A binder for this site on glycine cleavage system protein H, from Nitrososphaerota, has a chemically mixed surface to cover. Its strands expose greasy valine, methionine and leucine side chains right beside arginines and a glutamate, with prolines and histidines in the nearby loops. The problem is to bury the hydrophobic parts without leaving the polar ones stranded.

The target sequence: MEVVWKMAAVSALVGKLFTSKASHGMWVRFEQGDDVSEILARVGLLKEAAESVGTIEFVRVLPKGRLVTRGHPFGSVEHGMRVMLLRSPVSGWIVEVNERLRGRPELINEDPYGEGWIAVLRPINYEEDARYFGEVAK

The starting nanobody: QVQLVEYGGGSVQAGGYLRLSCVASGSTFSIAWTGWYRQAPGKERELVASIYYDGYTDYADSVKGRFTISRDNAKNTVYLQMNSLKPEDTAVYYCAAITWENLRYPYWGQGTQVTVSS

In silico complex, binder last:
């Protein structure tokens, strides 16, 4: 019974783009991992948040395997003298970092919801994280 | 409002050491992140070391193993211990801090000169 409703709840979240009250300026998209029971959280900057920094010149993210607490910094973006800390929408383990941003950090500005993704996390408790979510207008 | 002041710059021979301090003062604030940047004449500013609120530290490849960033929360001070200094470490060193109250825009110090002679 509980397994069935949890799988249904995961299905309702996958593919949708959310914002989080815990991480102003970030978007999060839940994705199904390799296992049907695994959910991953892809994160990046909202278009307007990226614009407020300027053309991103540097991106730094904590390494893969690091545990990050919801709302706490896990990286930064820079333009000139402006530095914005990236706050995580979820509590979880960093499992992937977008390696293309080393050579092309401006992808965050050019394609914030596509190629400009920043990291993928494996949430500890996505249901807890989801309490902070709002949906992004299409 | 937060003010940052750097101390400890100066001239030293190659192979020597210096310890920089970044002292934060002002209204009530909580530091989420502090970074040490440097800028040599004619070059772009670069981040050389940073420390997060939870003590995680990160370093530029050019200074790994030689520089150590640390923090004394009681004094609102972040240090940069610079060992095995090289002439290429010559630059103005700046600290920047981001507070939990303003996660988007750092406060910047005015900088301190470090000169390493051969």
């Amino acid at each position: 019974m509980e397994v069935v409703w949890k799988m249904a709840a995961v299905s309702a979240l996958v593919g949708k783009l959310f914002t989080s009250k815990a991480s102003h300026g970030m978007w999060v998209r839940f994705e199904q991992g390799d296992d049907v029971s695994e959910i991953l959280a892809r994160v990046g900057l909202l278009k307007e948040a990226a614009e407020s920094v300027g053309t991103i010149e540097f991106v730094r993210v904590l390494p893969k395997g690091r545990l990050v607490t919801r709302g706490h910094p896990f990286g930064s973006v820079e333009h000139g003298m402006r530095v914005m800390l990236l706050r995580s929408p979820v509590s979880g383990w960093i499992v992937e970092v977008n390696e293309r941003l080393r050579g092309r950090p401006e992808l965050i500005n050019e394609d914030p919801y596509g190629e400009g993704w920043i990291a993928v996390l494996r949430p500890i408790n996505y249901e807890e994280d989801a309490r902070y979510f709002g949906e992004v207008a299409k | 409002q937060v003010q940052l002041v750097e101390y400890g710059g100066g001239s030293v021979q190659a192979g020597g050491y210096l310890r920089l301090s970044c002292v934060a003062s002002g209204s009530t604030f909580s530091i989420a992140w502090t970074g040490w940047y440097r800028q040599a004449p004619g070059k772009e500013r670069e981040l050389v070391a940073s420390i997060y609120y939870d003590g995680y530290t990160d370093y530029a490849d050019s200074v790994k193993g030689r520089f150590t960033i640390s923090r004394d929360n009681a004094k609102n001070t972040v240090y940069l211990q610079m060992n095995s200094l090289k002439p290429e470490d010559t630059a103005v060193y700046y600290c920047a801090a981001i507070t939990w109250e303003n996660l988007r825009y750092p406060y910047w110090g005015q900088g301190t000169q470090v000169t390493v002679s051969s």

Residues are numbered sequentially along each chain, with no antibody numbering scheme. Every structure and every effect on binding here comes from computation, and none has been measured. Each variant is built on the best design so far, the parent sequence, and compared with it. Edits are always to the binder.

Q: How does Y52Q+L103E+Y105H compare with the parent sequence in affinity?

A: It is predicted to fall far short. In the parent, Y52 in CDR2 lies against the target's L62 and P73. In CDR3, L103 touches target R87 and forms a backbone hydrogen bond with L85, while Y105 rests on target R82. All three replacements are more polar, which may weaken this packing, but the variant has no reliable pose and no edit can be singled out.

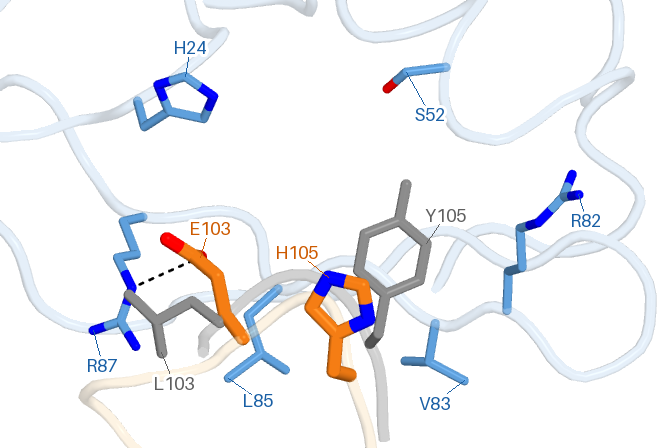
L103E and Y105H near target L85, R87 and R82, with old side chains gray, new ones orange and target residues blue. Throughout, dashed lines are the polar contacts of just the one model drawn; some don't hold up in repeat predictions, and the text doesn't count them.

Q: Would the nanobody bind better or worse after Y56I?

A: Much worse, by prediction. Y56 in CDR2 spreads across the target's L62, P63 and R66, and with isoleucine the model cannot place the binder with confidence. Hydrophobicity alone seems insufficient, perhaps because a flat ring suits proline and arginine neighbours better than a branched chain does.

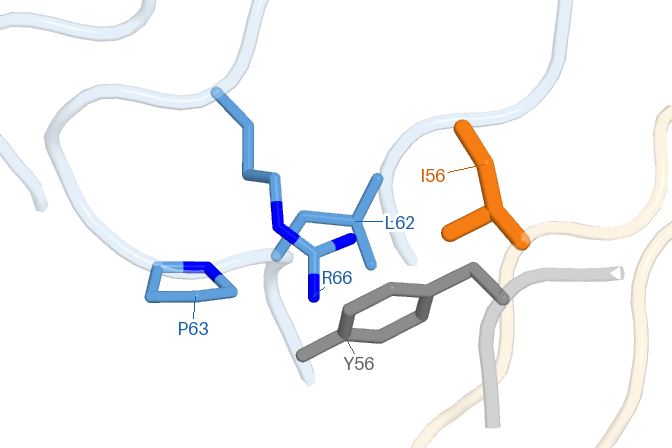
Y56I beside target L62, P63 and R66.

Q: Does Y53L+D54R+Y56S bind more tightly or more loosely?

A: Far more loosely, the model predicts, and no clear pose emerges. These CDR2 edits remove Y53, which hydrogen-bonds to target H72 and packs against H72 and P73, along with D54's salt bridge to target R66 and the Y56 ring. Any of these losses could be responsible.

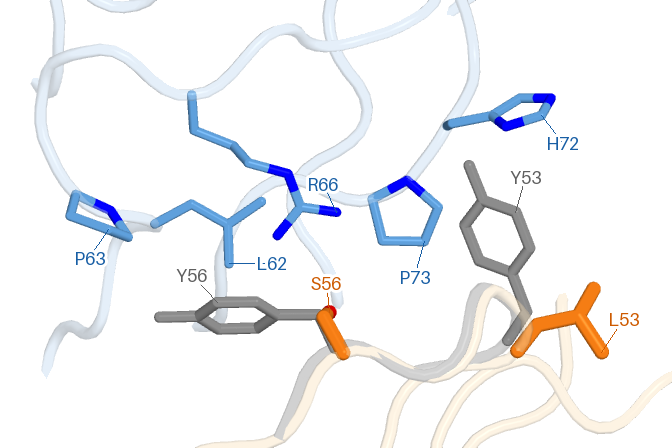
Y53L and Y56S near target L62, P63, R66, H72 and P73, with the variant laid onto the parent's pose.

Q: How does A32G+Y56E+R104Q change affinity?

A: It probably lowers it sharply. A32 in CDR1 only grazes target L85, whereas R104 in CDR3 hydrogen-bonds to target S52 and lies along M84. Glutamate at 56 might seem a good partner for target R66, but it gives up the ring. With no dependable pose, the three effects cannot be separated.

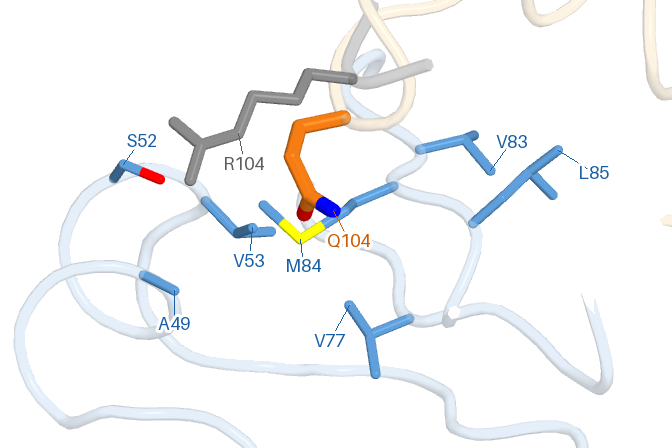
R104Q near target S52 and M84, with the variant laid onto the parent's pose.

Q: Would you expect D54R to destabilise the complex?

A: Yes, it is predicted to be severely destabilised, with no convincing pose. On its own, this edit turns the negative partner of target R66 into another positive charge. A lost salt bridge, possibly compounded by repulsion, is the natural reading.

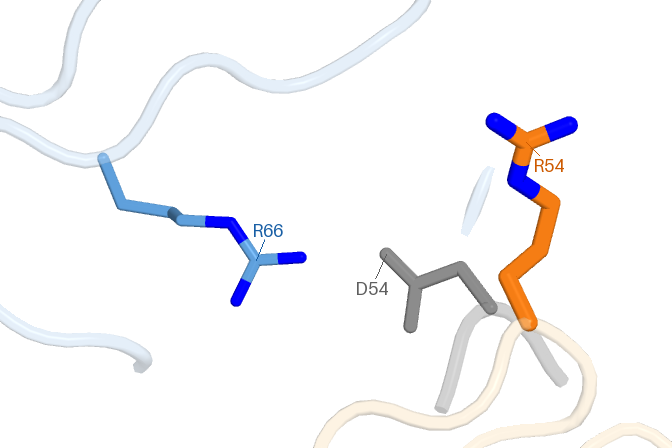
D54R beside target R66, with the variant laid onto the parent's pose.

Q: How does Y105T measure up to the parent sequence?

A: Its predicted binding is far weaker, and its placement is uncertain. Tyrosine reaches from CDR3 to lie against target R82. Threonine keeps a hydroxyl but is probably too short to replace that broad contact.

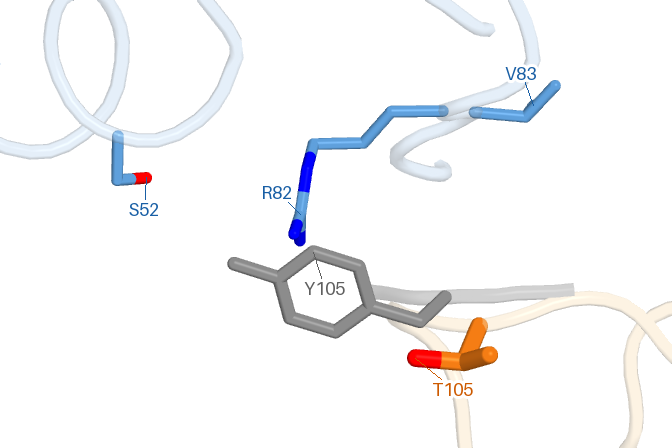
Y105T near target S52, R82 and V83.

Q: Is binding stronger or weaker after P106A?

A: Stronger, according to the model. P106 in CDR3 touches target R82 and V83, while alanine keeps only V83. Elsewhere, the binder's W33 gains contact with V83 and Y52 with target G75. Removing proline's ring frees the backbone and restores an amide hydrogen, which may let the nanobody settle differently against the strand. This variant becomes the parent sequence.

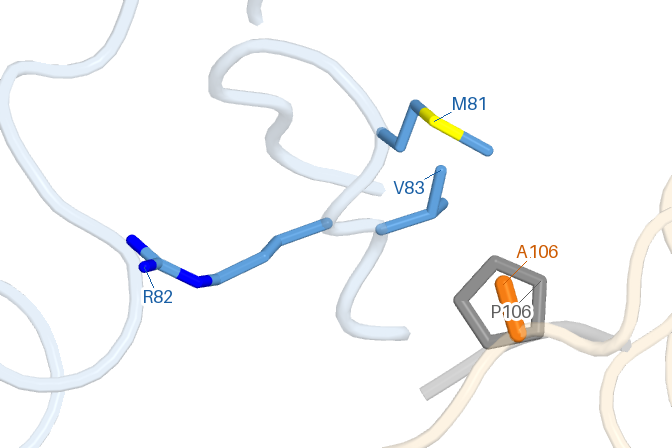
P106A beside target M81, R82 and V83.

Q: Does I98L tighten or loosen binding?

A: It is predicted to loosen it greatly. I98 in CDR3 sits on the hydrophobic pair V83 and L85 of the target. Leucine has the same size and only moves a branch, yet the model finds no trustworthy pose. Shape may matter in this setting, though the contacts do not show how.

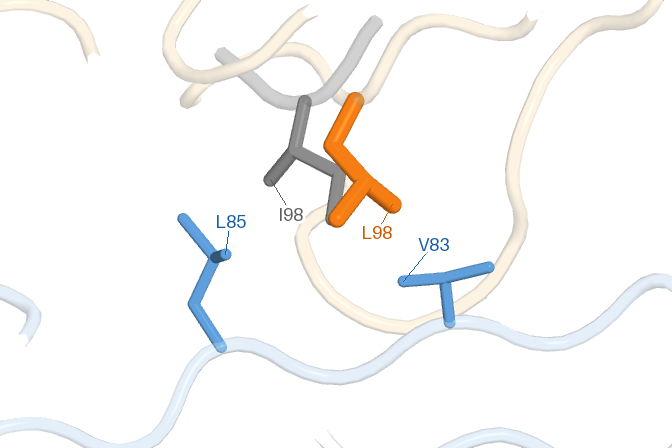
I98L beside target V83 and L85.

Q: What does Y52T do to affinity?

A: It probably reduces it a great deal. Y52 now covers the target's L62, P73 and G75. The variant's pose is unresolved, but a small threonine would hardly span these residues, especially a glycine with no side chain to meet it halfway.

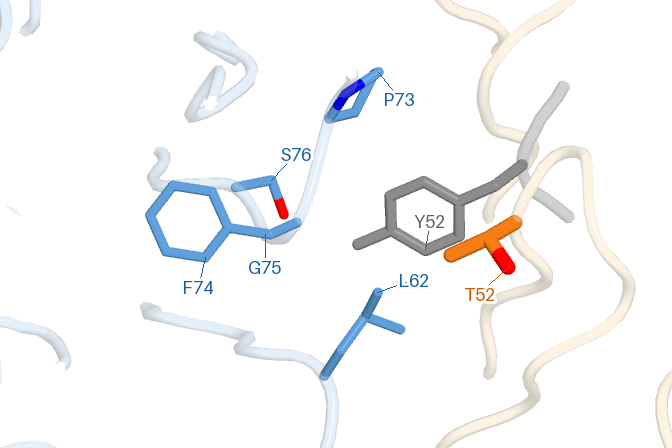
Y52T near target L62, P73 and G75.

Q: Should Y53N+Y105W+A106G destabilise the complex?

A: Yes, strongly, in the prediction. Asparagine removes the ring lying on target H72 and P73, tryptophan enlarges a residue that now only brushes target V83, and glycine deletes the methyl group packed against V83. No firm pose is available to show which matters most.

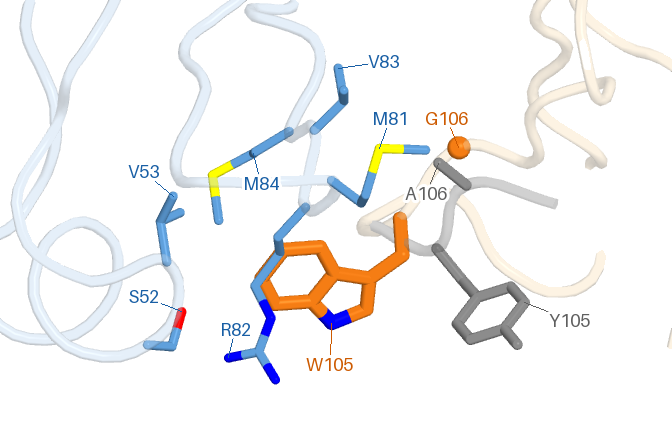
Y105W and A106G near target R82, V83 and M84.

Q: How does A106L compare with the parent sequence?

A: It is expected to bind far less well, and the model cannot settle on a pose. More hydrophobic surface next to target V83 sounds attractive, but alanine's advantage over both proline and leucine suggests there is room only for something small.

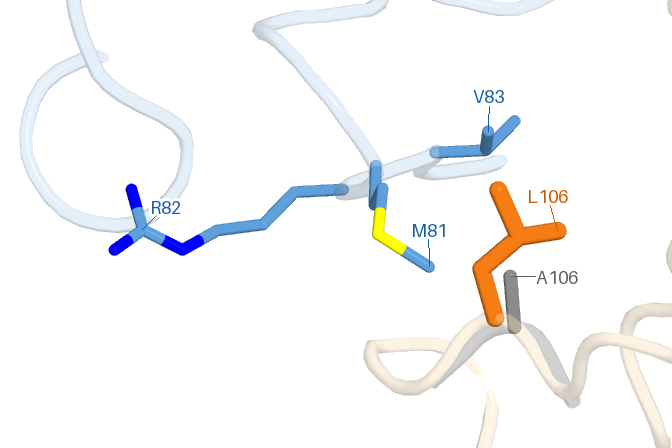
A106L near target M81, R82 and V83, with the variant laid onto the parent's pose.

Q: With I98L+L103S+R104I, does the nanobody gain or lose affinity?

A: It loses affinity, the model suggests. L98 keeps the contacts with target V83 and L85, and I104 stays on M84. S103 trades packing against target R87 for a hydrogen bond to it and pairs its backbone with L85, while the binder's W100 gains a backbone hydrogen bond to R87. In CDR2, however, Y52 loses target G75 and Y56 loses P63. The new hydrogen bonds apparently do not make up for what is given away.

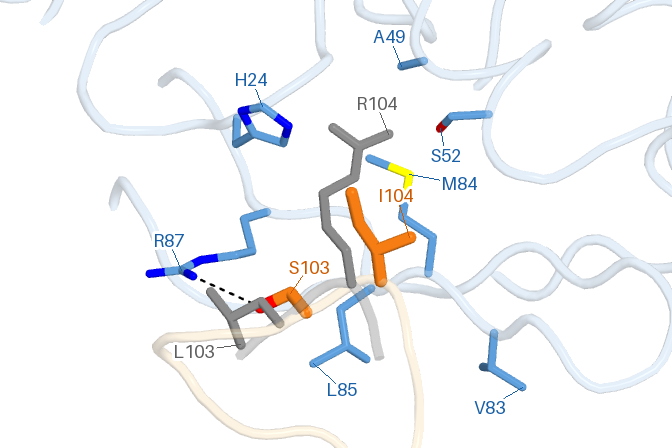
R104I and L103S near target M84, L85 and R87.

Q: Does I98L+R104T+Y105F bind more tightly or more loosely?

A: More tightly, by prediction. L98 again covers target V83 and L85. T104 only skims V83 and M84, where arginine lay on M84, but F105 packs against target R82 and the binder's L103 gains packing on L85. Leucine at 98 does badly alone, so its effect seems to depend on its neighbours. This comparison cannot divide the credit, and all three edits enter the parent sequence.

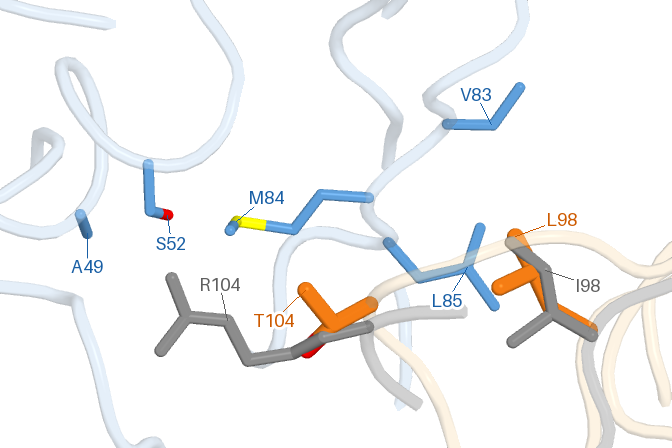
R104T and I98L near target V83, M84 and L85.

Q: How does F105W affect affinity?

A: It probably lowers it. Tryptophan lies against target R82 just as phenylalanine does, so the contacts do not explain the drop. The larger ring system may simply fit less comfortably.

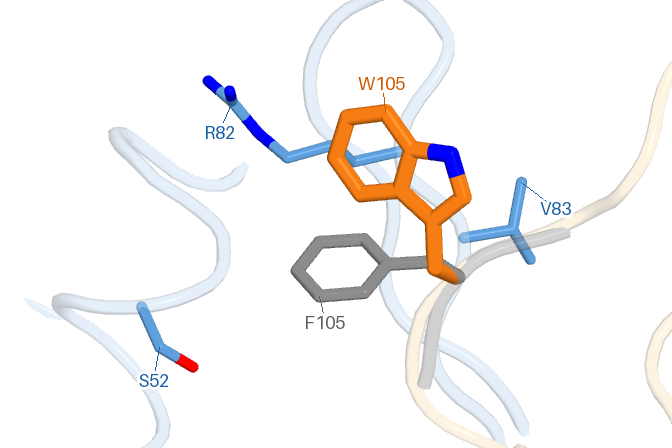
F105W near target S52, R82 and V83.

Q: Would you expect F105Y to destabilise the complex?

A: Yes, the predicted loss is large. The ring still meets target R82, but the binder's W100 loses its contact with target H72. The only chemical change is a hydroxyl, which may be awkward to accommodate and shift CDR3. This reversal also suggests that Y105F contributed to the earlier gain.

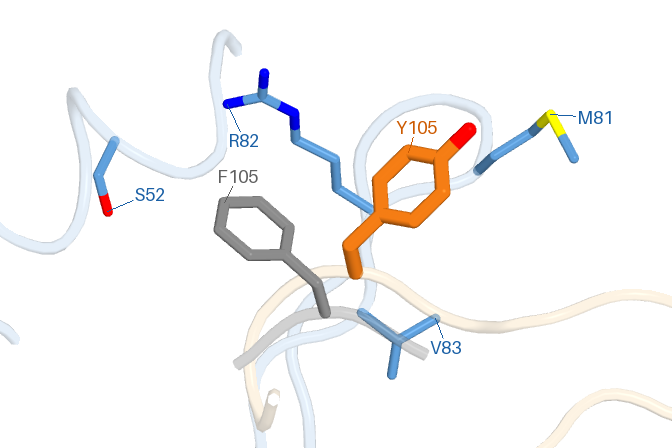
F105Y near target S52, R82 and V83.

Q: How does D54V stand against the parent sequence?

A: Far below it in predicted affinity, with no reliable pose. Valine removes the salt bridge to target R66 without adding a positive charge. Since arginine also fares badly here, losing the carboxylate itself looks like the shared cause.

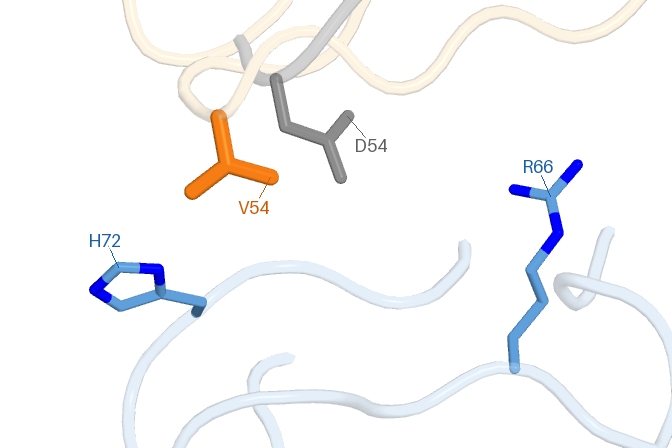
D54V near target R66 and H72.

Q: Will the nanobody bind better or worse with N102P?

A: Better, the model predicts. N102 in CDR3 has no steady target contact, whereas proline packs against target H24. The loop's contacts also rearrange: L103 gives up target L85 and R87, including its backbone bond to L85, while T99 and W100 make backbone hydrogen bonds to R87 and L98 reaches M84. Proline may be holding the loop in a shape that suits this surface. The edit joins the parent sequence.

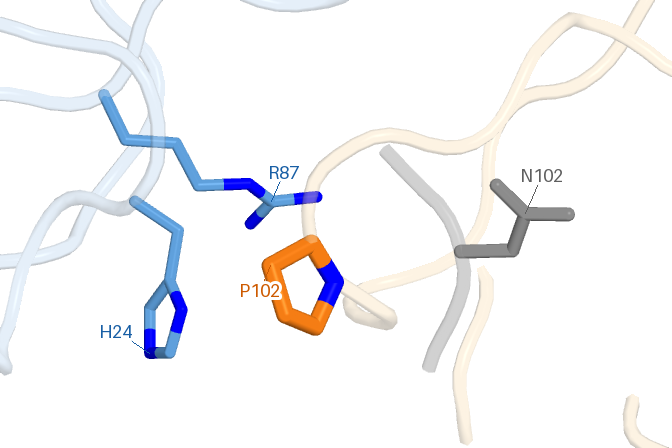
N102P near target H24 and R87, with the old binder laid onto the new pose.

Q: Does Y53N+P102A+F105Y bind more tightly or more loosely?

A: Much more loosely, in the prediction, and without a clear pose. It removes the Y53 ring from target H72 and P73, takes the proline away from H24, and adds a hydroxyl to F105, which now nestles among target S52, V53, R82 and M84. F105Y was already costly alone in the previous parent, but any of the three could contribute.

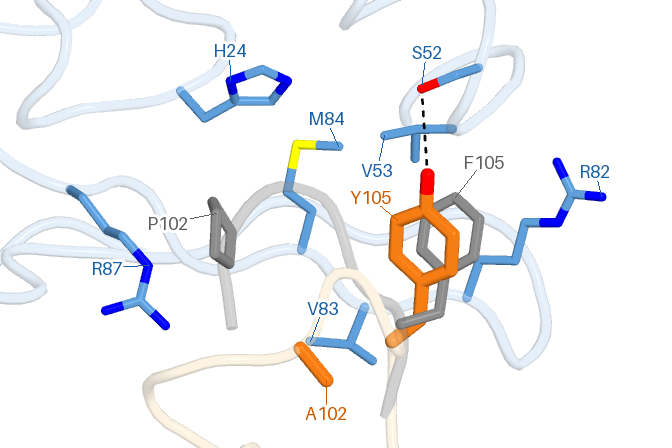
F105Y and P102A near target H24, S52, V53, R82 and M84.

The best design overall carries I98L+N102P+R104T+Y105F+P106A, all in CDR3. It is predicted to bind far better than the start, with a confidently modelled interface.

Its sequence: QVQLVEYGGGSVQAGGYLRLSCVASGSTFSIAWTGWYRQAPGKERELVASIYYDGYTDYADSVKGRFTISRDNAKNTVYLQMNSLKPEDTAVYYCAALTWEPLTFAYWGQGTQVTVSS

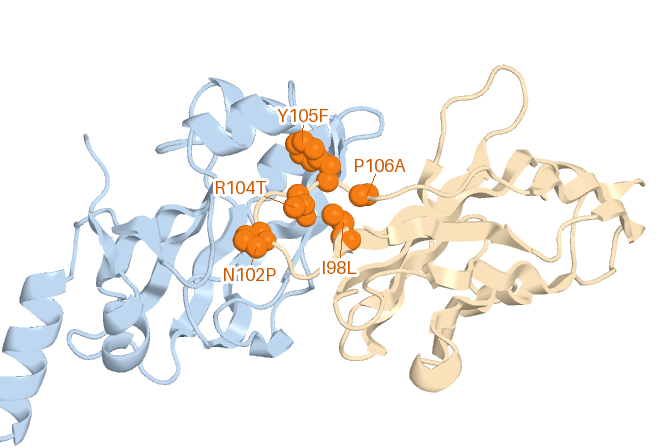
The whole final complex, with the target pale blue, the binder pale orange and the side chains that differ from the start as orange spheres.

So what does this target want? In CDR2, the predictions favor tyrosines at 52 and 56 over the target's L62, P63 and P73, and an aspartate at 54 to pair with R66. Y53 on target H72 also looks worth keeping, although it was only changed alongside other residues.

In CDR3, they favor hydrophobic cover for the target's V83, M84 and L85 from position 98, with leucine succeeding only in company with T104 and F105. Position 105 prefers a plain phenyl ring, and 106 a small alanine, whose backbone hydrogen-bonds to V83 in the final model. Proline suits 102, beside target H24. The unedited W33 on target L85, W100 on H72 and P73, Y37 on E78, L47 on R60, and R45 and W108 on M81 complete the modelled interface.

The predictions argue against shrinking the CDR2 rings, removing or reversing the charge at 54, putting a hydroxyl or a larger ring at 105, and adding bulk at 106.